Client: The target is a chemotaxis protein histidine kinase from Litoreibacter: MLNWSRVAELKDDLGAEDFQEVTALFLEEVEEKLAALGDAPPADDLHFLKGSAANLGFEGFRAMCERMEQMPAAPPVAELHALYQQSKTAFLEGLQT

The starting antibody Fv, numbered sequentially along each chain, is: VH: EVQLQQSGAELVRPGALVKLSCKASGFTSNDYKIHWVKQRPEQGLELIGWIQMDNGETIYDPKFQDKASITADTSSNTAYLQLSSLTSEDTAVYYCAREIVIFLGYWGQGTTLTVSS VL: DIKMTQSPSSMSASLGESVTITCKASRDIGRRVSWYQQKPWKSPKTLIYYANILTDGVPSRFSGSGSGQDYSLTISSLESDDTATYYCLQGYTDLWTFGSGTKLELK

A model of the two together, with the target as the first chain:
């Protein structure tokens, strides 16, 4: 679900203050994009979500965005929303430890 | 402690092929992209393309698709830029840079390529 | 592909002055712009990312602003060490795009 080695490396690269600010901004942007999705997400929107997920270490979410971008019979958008929420919850809880 | 160490300067003849290297150290994973950037003498920066180090996925600027080939060796954390059919227009400094989220945060020292008859 | 139109291409300014360099993207890039300083014979140095976040060690006299398609880098209280070429870079699409650069010379 999450690539914690990537998350730790990003925190080291940005520093704790910038990491907190940047990740909060990315989560807001991803949530805005997700909230605007319809039943047939445009390829550009899926590409944006995939790139943001890769940068944050949300590997499960990234992989689903990639499948939806490439496949005619993509999973329902509702599954994408659910996986994002699971990823965000795991991310925030993991940062507290 | 993150470093990108590039290979040494090259002097080559037109029509030749050259392979430049960029060795990354100080990373804990291969989940990152290396960008290659060209800069001709007294000119600006041009992005050639990038490679995702963990899976080998590449993207190229169409201008360079027939000129450049980007590869990686994950066992040595090394990215390569191969340039073919060299002309004087390929005389430049070539940089590698590591992507951090939405910017290029680490840069190699650059490799000077001179194409001269 | 996104075009980054950077201006001016060159400028001269005096010590202590304030200068502004602009980049216009061909589409909304959601503040995914970074700014680089390059001195002769050296690799570029990252100054700013996400339009206005300074990287560690960059003096506060450097600042960035903008949103949508329009972005700027402002350098206040110019010092001789600021003689360099400055580039913007968009990081919104798969293939990133540099601006053409702005050469800044101190009188």
């Amino acid at each position: 679900m999450l690539n914690w080695s990537r998350v730790a490396e990003l925190k080291d690269d940005l520093g704790a203050e910038d990491f907190q600010e940047v990740t909060a901004l990315f989560l807001e942007e991803v949530e805005e994009k997700l909230a605007a999705l319809g039943d047939a997400p445009p390829a550009d929107d899926l590409h944006f979500l995939k790139g943001s997920a890769a940068n944050l270490g949300f590997e499960g979410f990234r992989a689903m965005c990639e499948r939806m971008e490439q496949m005619p019979a993509a999973p329902p958008v509702a599954e994408l929303h659910a996986l994002y929420q699971q990823s965000k919850t795991a991310f925030l809880e993991g940062l507290q430890t | 402690e993150v470093q990108l160490q590039q290979s040494g300067a090259e002097l080559v003849r037109p029509g030749a092929l050259v392979k430049l290297s960029c060795k990354a150290s100080g990373f804990t994973s291969n989940d990152y992209k290396i960008h290659w950037v060209k800069q001709r003498p007294e000119q600006g920066l041009e992005l050639i393309g990038w490679i995702q180090m963990d899976n080998g996925e590449t993207i190229y600027d169409p201008k360079f698709q027939d000129k450049a080939s980007i590869t990686a060796d994950t066992s040595s954390n090394t990215a390569y830029l191969q340039l073919s059919s060299l002309t004087s227009e390929d005389t430049a400094v070539y940089y590698c840079a590591r992507e951090i989220v939405i910017f290029l945060g680490y840069w190699g020292q650059g490799t000077t390529l001179t194409v001269s008859s | 592909d996104i075009k980054m139109t950077q201006s001016p291409s060159s400028m001269s300014a005096s010590l202590g002055e304030s200068v502004t360099i602009t980049c216009k993207a061909s589409r909304d890039i959601g503040r995914r712009v970074s700014w680089y300083q390059q001195k002769p014979w050296k690799s570029p140095k990252t100054l700013i990312y996400y339009a206005n976040i300074l990287t560690d060690g960059v003096p506060s006299r450097f600042s960035g602003s903008g949103s949508g398609q329009d972005y700027s880098l402002t350098i206040s209280s110019l010092e001789s060490d600021d003689t360099a070429t400055y580039y913007c870079l968009q990081g919104y699409t798969d293939l990133w795009t540099f601006g053409s650069g702005t050469k800044l010379e101190l009188k």

Consultant: Every structure and outcome here is computed, and none comes from a binding measurement.

Client: What happens with light-chain Arg32 to Phe, Tyr49 to Phe and Leu54 to Phe?

Consultant: These swaps are predicted to be severely damaging. Arg32 originally forms a salt bridge with target Glu29, Tyr49 hydrogen-bonds to target Asp18, and Leu54 only grazes it. Phenylalanine can make neither polar link, which may matter, but the variant has no reliable pose to inspect.

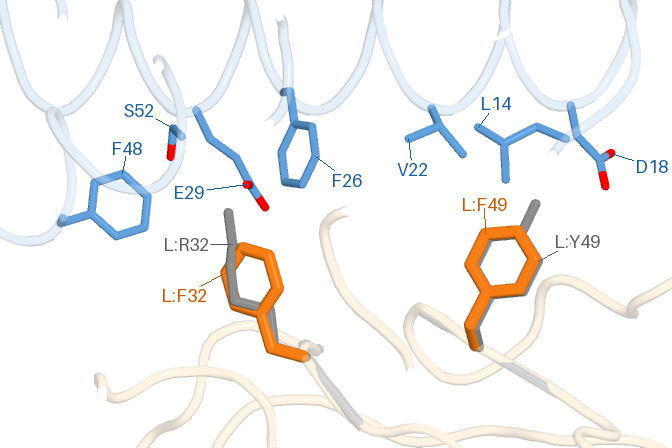
Light-chain Arg32 to Phe and Tyr49 to Phe are overlaid on the earlier pose, with old side chains gray, new ones orange and target residues, including Asp18 and Glu29, blue. Dashes in these pictures mark polar contacts in a single prediction; the text counts only contacts that most of the models share.

Client: And heavy-chain Arg98 to Lys with light-chain Arg32 to Asn?

Consultant: The pair is predicted to be tolerated, with no real change, so the start remains the working design. Salt bridges from Arg98 to target Glu9 and Asp13, and from Arg32 to target Glu29, disappear. New links may compensate: light-chain Arg27 pairs with target Asp45, and light-chain Arg31 makes a backbone hydrogen bond with target Glu29.

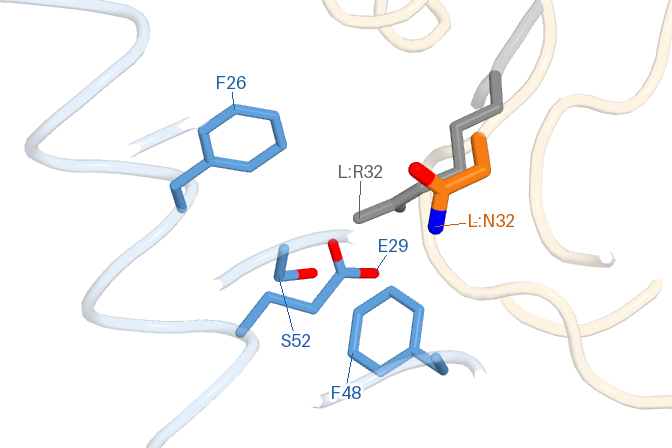
Light-chain Arg32 to Asn is shown near target Glu29 and Phe48.

Client: What about heavy-chain Tyr106 to Asp?

Consultant: It is predicted to be tolerated but neutral, and is not kept. The CDR-H3 tyrosine rests against target Asp13 and hydrogen-bonds to it, whereas aspartate makes no lasting contact. That interaction therefore seems dispensable.

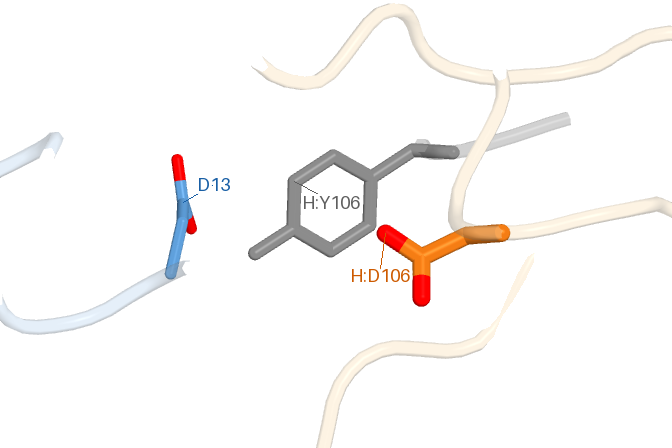
Heavy-chain Tyr106 to Asp appears beside target Asp13.

Client: How does heavy-chain Val101 to Ile fare?

Consultant: This swap is predicted to be advantageous and enters the working design. The CDR-H3 residue still sits against target Leu10, Phe26 and Asn55, and adds a backbone hydrogen bond with Asn55. Light-chain Tyr49 also reaches target Leu14. One extra carbon plausibly fills this largely hydrophobic patch better.

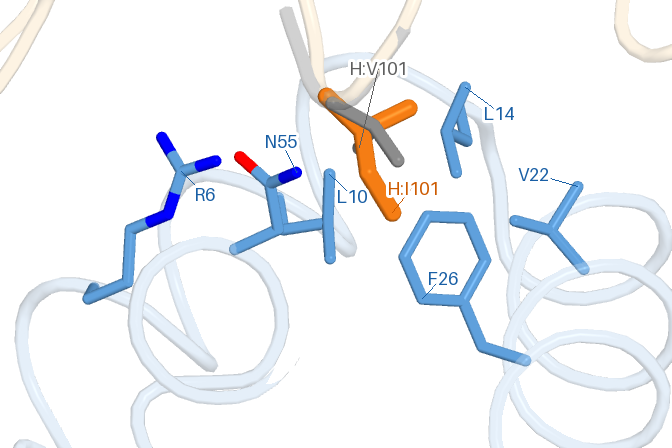
Heavy-chain Val101 to Ile is drawn among target Leu10, Phe26 and Asn55.

Client: What of light-chain Arg32 to Tyr, Leu54 to Lys and Asp56 to Gly?

Consultant: Together they are predicted to be highly damaging. Removing Asp56 should ease repulsion from target Asp18, which Leu54 hardly touches. However, tyrosine cannot reproduce Arg32's salt bridge to target Glu29. The new pose is too uncertain to establish a cause.

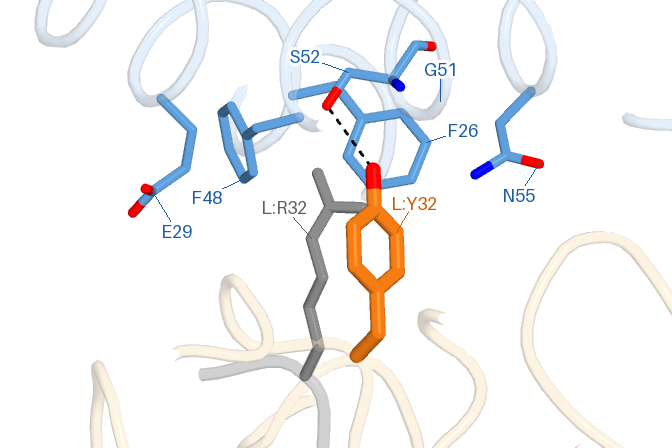
Light-chain Arg32 to Tyr is shown with target Phe26, Glu29, Phe48 and Ser52.

Client: And heavy-chain Phe27 to Trp with light-chain Ile53 to Glu?

Consultant: That design is predicted to be damaging. Heavy-chain position 27 trades packing on target Glu9 for a hydrogen bond to target Asp13. Light-chain Ile53 lies against target Glu21, so glutamate there brings two negative charges together, a possible contributor.

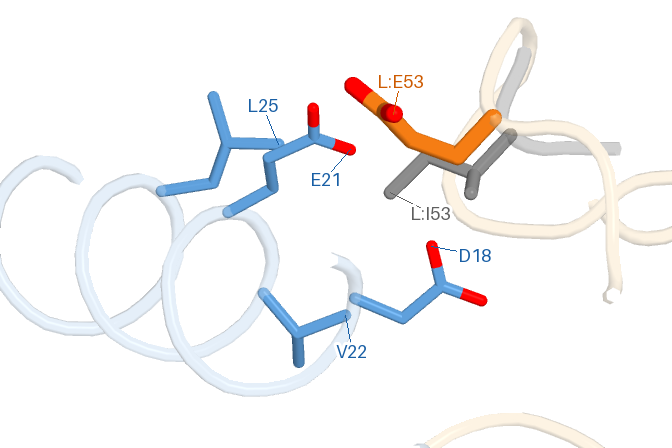
Light-chain Ile53 to Glu appears near target Glu21 and Leu25.

Client: What follows from heavy-chain Phe27 to Lys and light-chain Arg32 to Met?

Consultant: The predicted effect is severely damaging. Lys27 keeps contact with target Glu9 and gains a salt bridge to target Asp13. Met32 still touches target Phe26 and Phe48, but loses arginine's salt bridge to target Glu29 and hydrogen bond to target Ser52. Nonpolar contact alone may be a poor substitute.

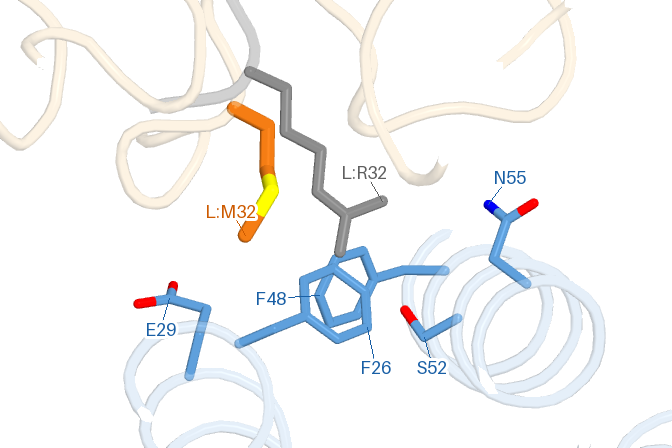
Light-chain Arg32 to Met is drawn with target Phe26, Glu29, Phe48 and Ser52.

Client: How about heavy-chain Ser29 to Gly and Tyr106 to Lys?

Consultant: These are predicted to be damaging. Glycine lacks the hydroxyl that bonds to target Glu9, and lysine gives up tyrosine's hold on target Asp13. Light-chain Asp94 also loses its hydrogen bond to target His47. Since aspartate at 106 is tolerated, losing that tyrosine is probably not the whole explanation.

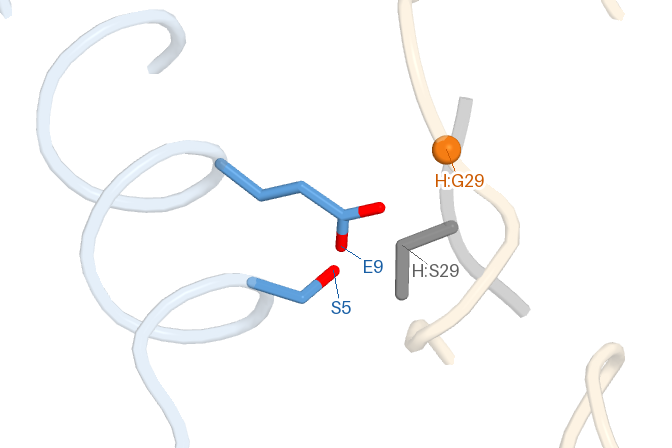
Heavy-chain Ser29 to Gly is shown beside target Ser5 and Glu9.

Client: And heavy-chain Thr28 to Pro with light-chain Tyr50 to Phe?

Consultant: The combination is predicted to be advantageous, and both join the working design. In CDR-H1, proline settles against target Glu9, which threonine only brushes. In CDR-L2, phenylalanine gives up hydrogen bonds to target Leu25 and Glu29 and lies on target Val22 and Phe26. Heavy-chain Ile101 loses its bond to target Asn55 but reaches target Leu14 and Val22, while heavy-chain Ile100 gains a backbone hydrogen bond with target Arg6. Broader packing may outweigh the lost bonds.

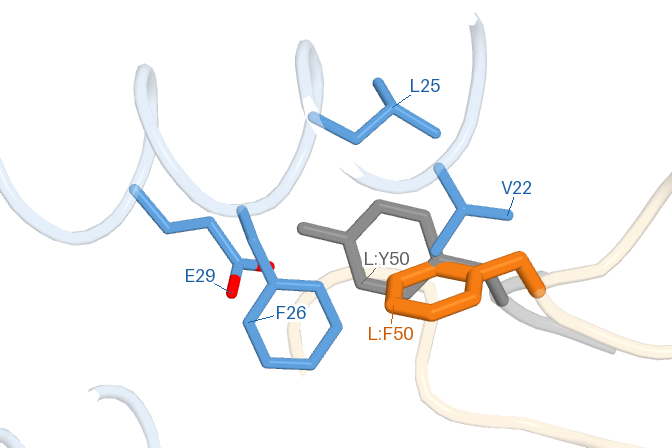
Light-chain Tyr50 to Phe appears with target Val22, Leu25, Phe26 and Glu29.

Client: What does heavy-chain Met53 to Leu do?

Consultant: It is predicted to be damaging. Neither CDR-H2 side chain steadily touches the target, so direct contacts do not explain this. The effect may be indirect, since heavy-chain Ile100 and Ile101 lose their newly gained contacts.

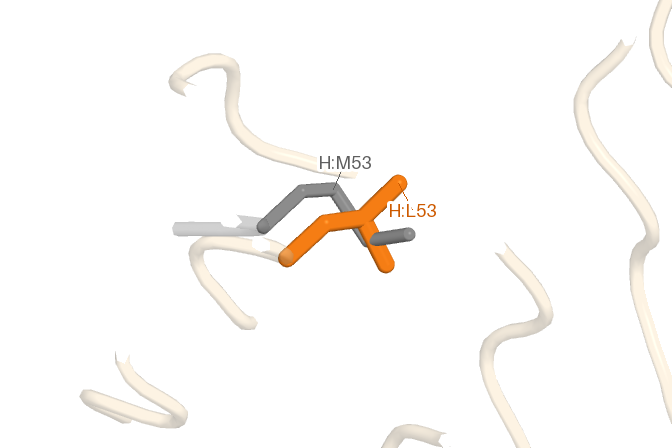
Heavy-chain Met53 to Leu is shown with no target residue close enough to draw.

Client: What about heavy-chain Ile100 to Leu with light-chain Phe50 to Tyr?

Consultant: This pair is predicted to be strongly damaging. Leu100 stays against target Asp13 but loses the backbone bond with target Arg6. Tyr50 moves from target Val22 and Phe26 to Leu25 and Glu29, hydrogen-bonding to the latter. Leucine's different branching may disturb CDR-H3, though its effect is not isolated.

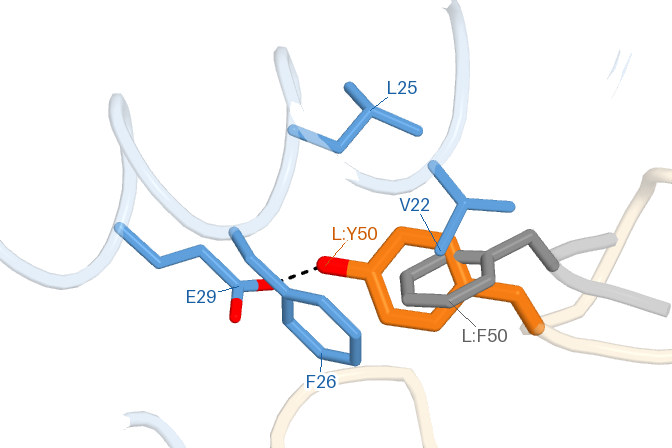
Light-chain Phe50 to Tyr is drawn near target Val22, Leu25, Phe26 and Glu29.

Client: And heavy-chain Ile101 to Thr with light-chain Phe50 to Leu?

Consultant: A severely damaging result is predicted. Threonine keeps target Leu10 and Asn55 but loses Leu14, Val22 and Phe26, while Leu50 exchanges target Val22 for Leu25. A small polar residue at 101 probably suits these hydrophobic helix surfaces poorly, and losing the ring at 50 may add to the cost.

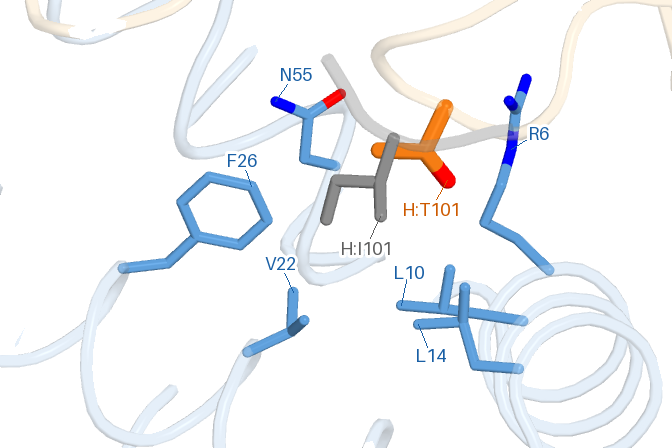
Heavy-chain Ile101 to Thr appears among target Leu10, Leu14, Val22 and Phe26.

Client: How does heavy-chain Pro28 to Arg compare?

Consultant: Arginine is predicted to be tolerated, making little difference, so proline stays. A salt bridge to target Asp12 replaces packing on target Glu9, and light-chain Phe50 loses target Val22. The gain and losses appear to cancel.

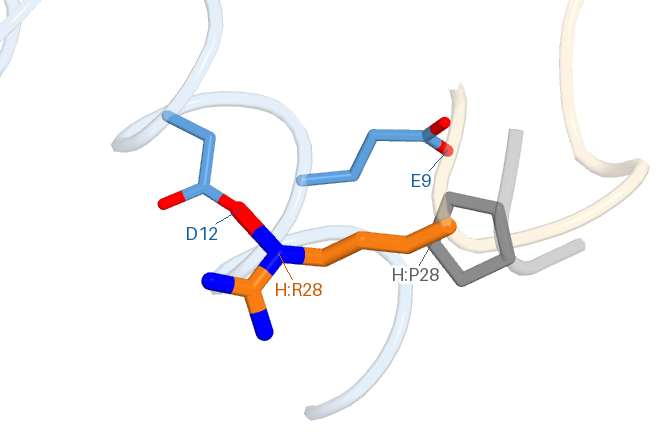
Heavy-chain Pro28 to Arg is shown near target Glu9 and Asp12.

Client: What of heavy-chain Asp31 to Tyr, with light-chain Phe50 to Tyr and Trp96 to Phe?

Consultant: This is predicted to be advantageous and becomes the working design. Where Asp31 hydrogen-bonds to target Asn3, Tyr31 lies against target Ser5 and Arg6, with a backbone hydrogen bond to Arg6. Tyr50 touches target Leu25 and Phe26 and regains its bond to target Glu29. Neither residue at 96 makes steady contact. The broad ring at 31 may help, but no single swap can take the credit.

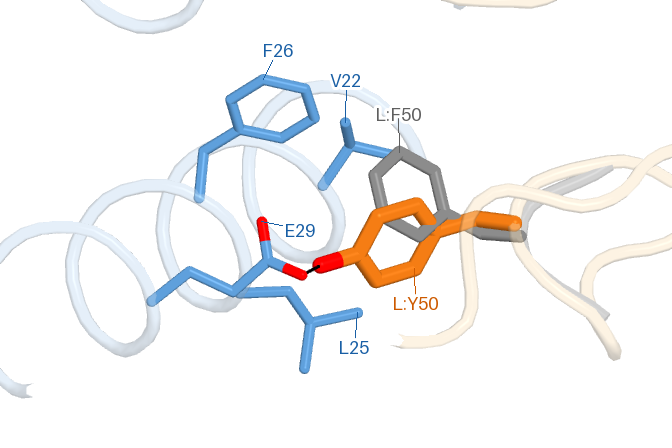
Light-chain Phe50 to Tyr appears beside target Leu25, Phe26 and Glu29.

Client: And heavy-chain Ile100 to Met and Ile102 to Glu, with light-chain Arg32 to Gly?

Consultant: They are predicted to be highly damaging. No dependable pose emerges, leaving only the old contacts as clues. Ile100 covers target Asp13 and Leu14, and Ile102 meets target Phe26, where burying a charge would probably be costly. Glycine also removes the side chain that engages target Glu29, Phe48 and Ser52.

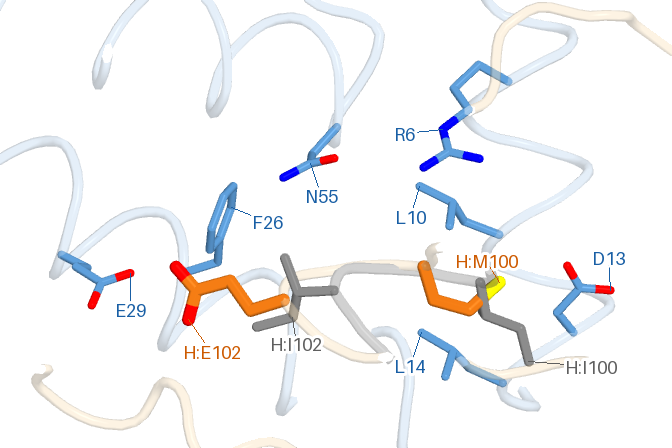
Heavy-chain Ile100 to Met and Ile102 to Glu are drawn with target Asp13, Leu14 and Phe26.

Client: What about heavy-chain Ile101 to Leu with light-chain Tyr50 to Thr?

Consultant: That pairing is predicted to be severely damaging. Leu101 retains isoleucine's packing and adds target Leu56, but Thr50 scarcely reaches the target, giving up packing on its Leu25 and Phe26 and the bond to its Glu29. Light-chain Arg32 also loses target Phe48 and Ser52. The missing aromatic ring seems the likelier cause.

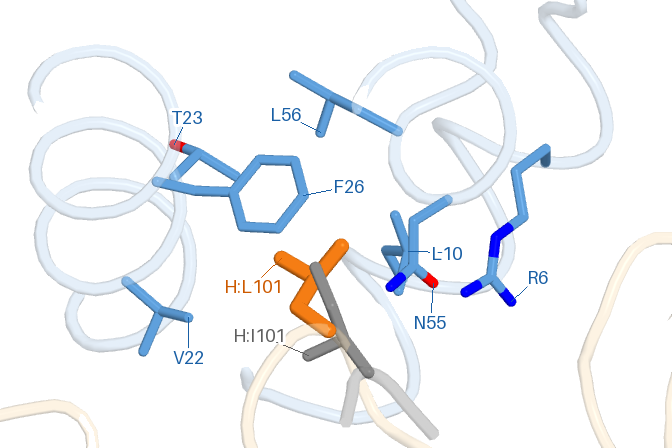
Heavy-chain Ile101 to Leu is shown among target Leu10, Phe26, Asn55 and Leu56.

Client: And heavy-chain Ile101 to Leu with heavy-chain Ile102 to Val?

Consultant: These swaps are predicted to be advantageous, and the working design takes both. Leu101 touches target Leu10, Phe26 and Asn55 but no longer Val22, while the smaller Val102 keeps target Phe26. Light-chain Ile53 shifts from target Glu21 to Val22. The hydrophobic surfaces may fit more comfortably, though the contacts do not clearly explain the gain.

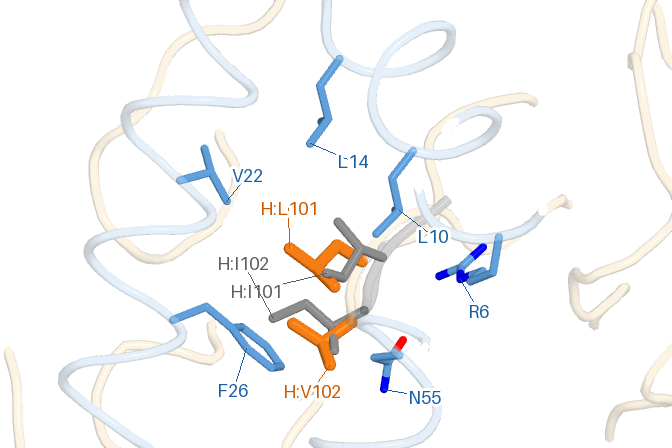
Heavy-chain Ile101 to Leu and Ile102 to Val appear with target Leu10, Val22, Phe26 and Asn55.

Client: How do light-chain Tyr49 to Thr and Asp56 to Ser fare?

Consultant: They are predicted to be strongly damaging. Framework Tyr49 rests on target Leu14 and Val22 and hydrogen-bonds to target Asp18, whereas neither new residue holds a contact. Heavy-chain Val102 also loses target Phe26. Relieving repulsion between light-chain Asp56 and target Asp18 apparently cannot compensate.

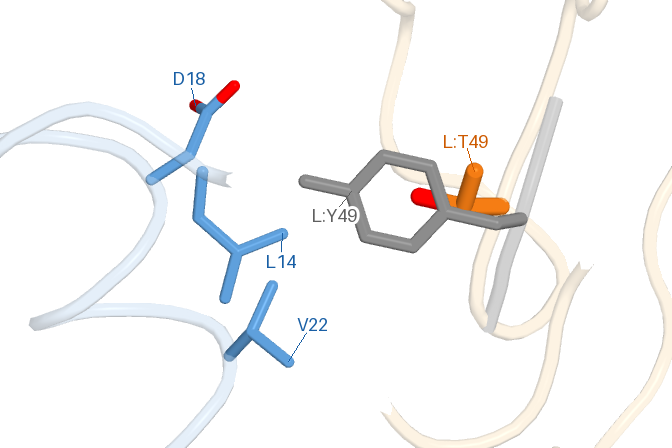
Light-chain Tyr49 to Thr is drawn near target Leu14, Asp18 and Val22.

Client: Which design is best overall?

Consultant: The one carrying heavy-chain Thr28 to Pro, Asp31 to Tyr, Val101 to Leu and Ile102 to Val, plus light-chain Trp96 to Phe, with light-chain Tyr50 restored. It is predicted to be far better than the start.

Its sequence is: VH: EVQLQQSGAELVRPGALVKLSCKASGFPSNYYKIHWVKQRPEQGLELIGWIQMDNGETIYDPKFQDKASITADTSSNTAYLQLSSLTSEDTAVYYCAREILVFLGYWGQGTTLTVSS VL: DIKMTQSPSSMSASLGESVTITCKASRDIGRRVSWYQQKPWKSPKTLIYYANILTDGVPSRFSGSGSGQDYSLTISSLESDDTATYYCLQGYTDLFTFGSGTKLELK

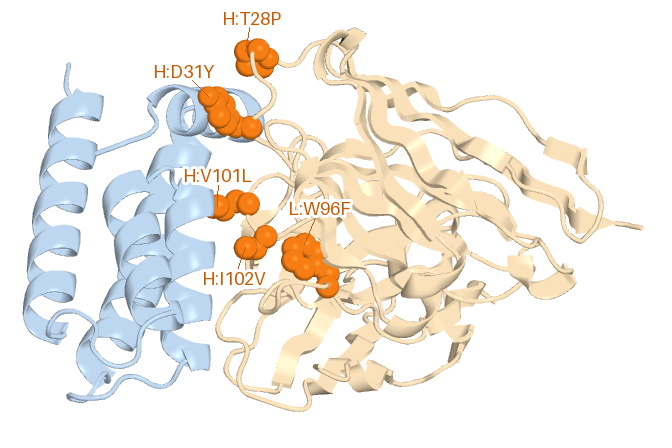
The whole complex shows the target in pale blue and the binder in pale orange, with side chains that differ from the start as orange spheres.

Client: What does this target want from a binder?

Consultant: The predictions favor a hydrophobic center over target Leu10, Leu14 and Phe26, supplied by heavy-chain Ile100, leucine or isoleucine at 101, a compact aliphatic residue at 102, and Phe103. Beside it, they favor light-chain Tyr49 and an aromatic ring at light-chain 50, either tyrosine or phenylalanine depending on the accompanying swaps.

Around that center, the favored design gives the target's acids polar partners: heavy-chain Ser29 and Arg98 for Glu9, Arg98 again for Asp13, and light-chain Arg32 for Glu29. Heavy-chain Tyr31 covers target Ser5 and Arg6, while heavy-chain 28 and 106 allow some variety.

The predictions argue against polar or charged residues at heavy-chain 101 and 102, shrinking light-chain 49 or 50, placing an acid beside target Glu21, and removing light-chain Arg32 without compensating contacts. These cautions come from combined swaps, so each remains an inference.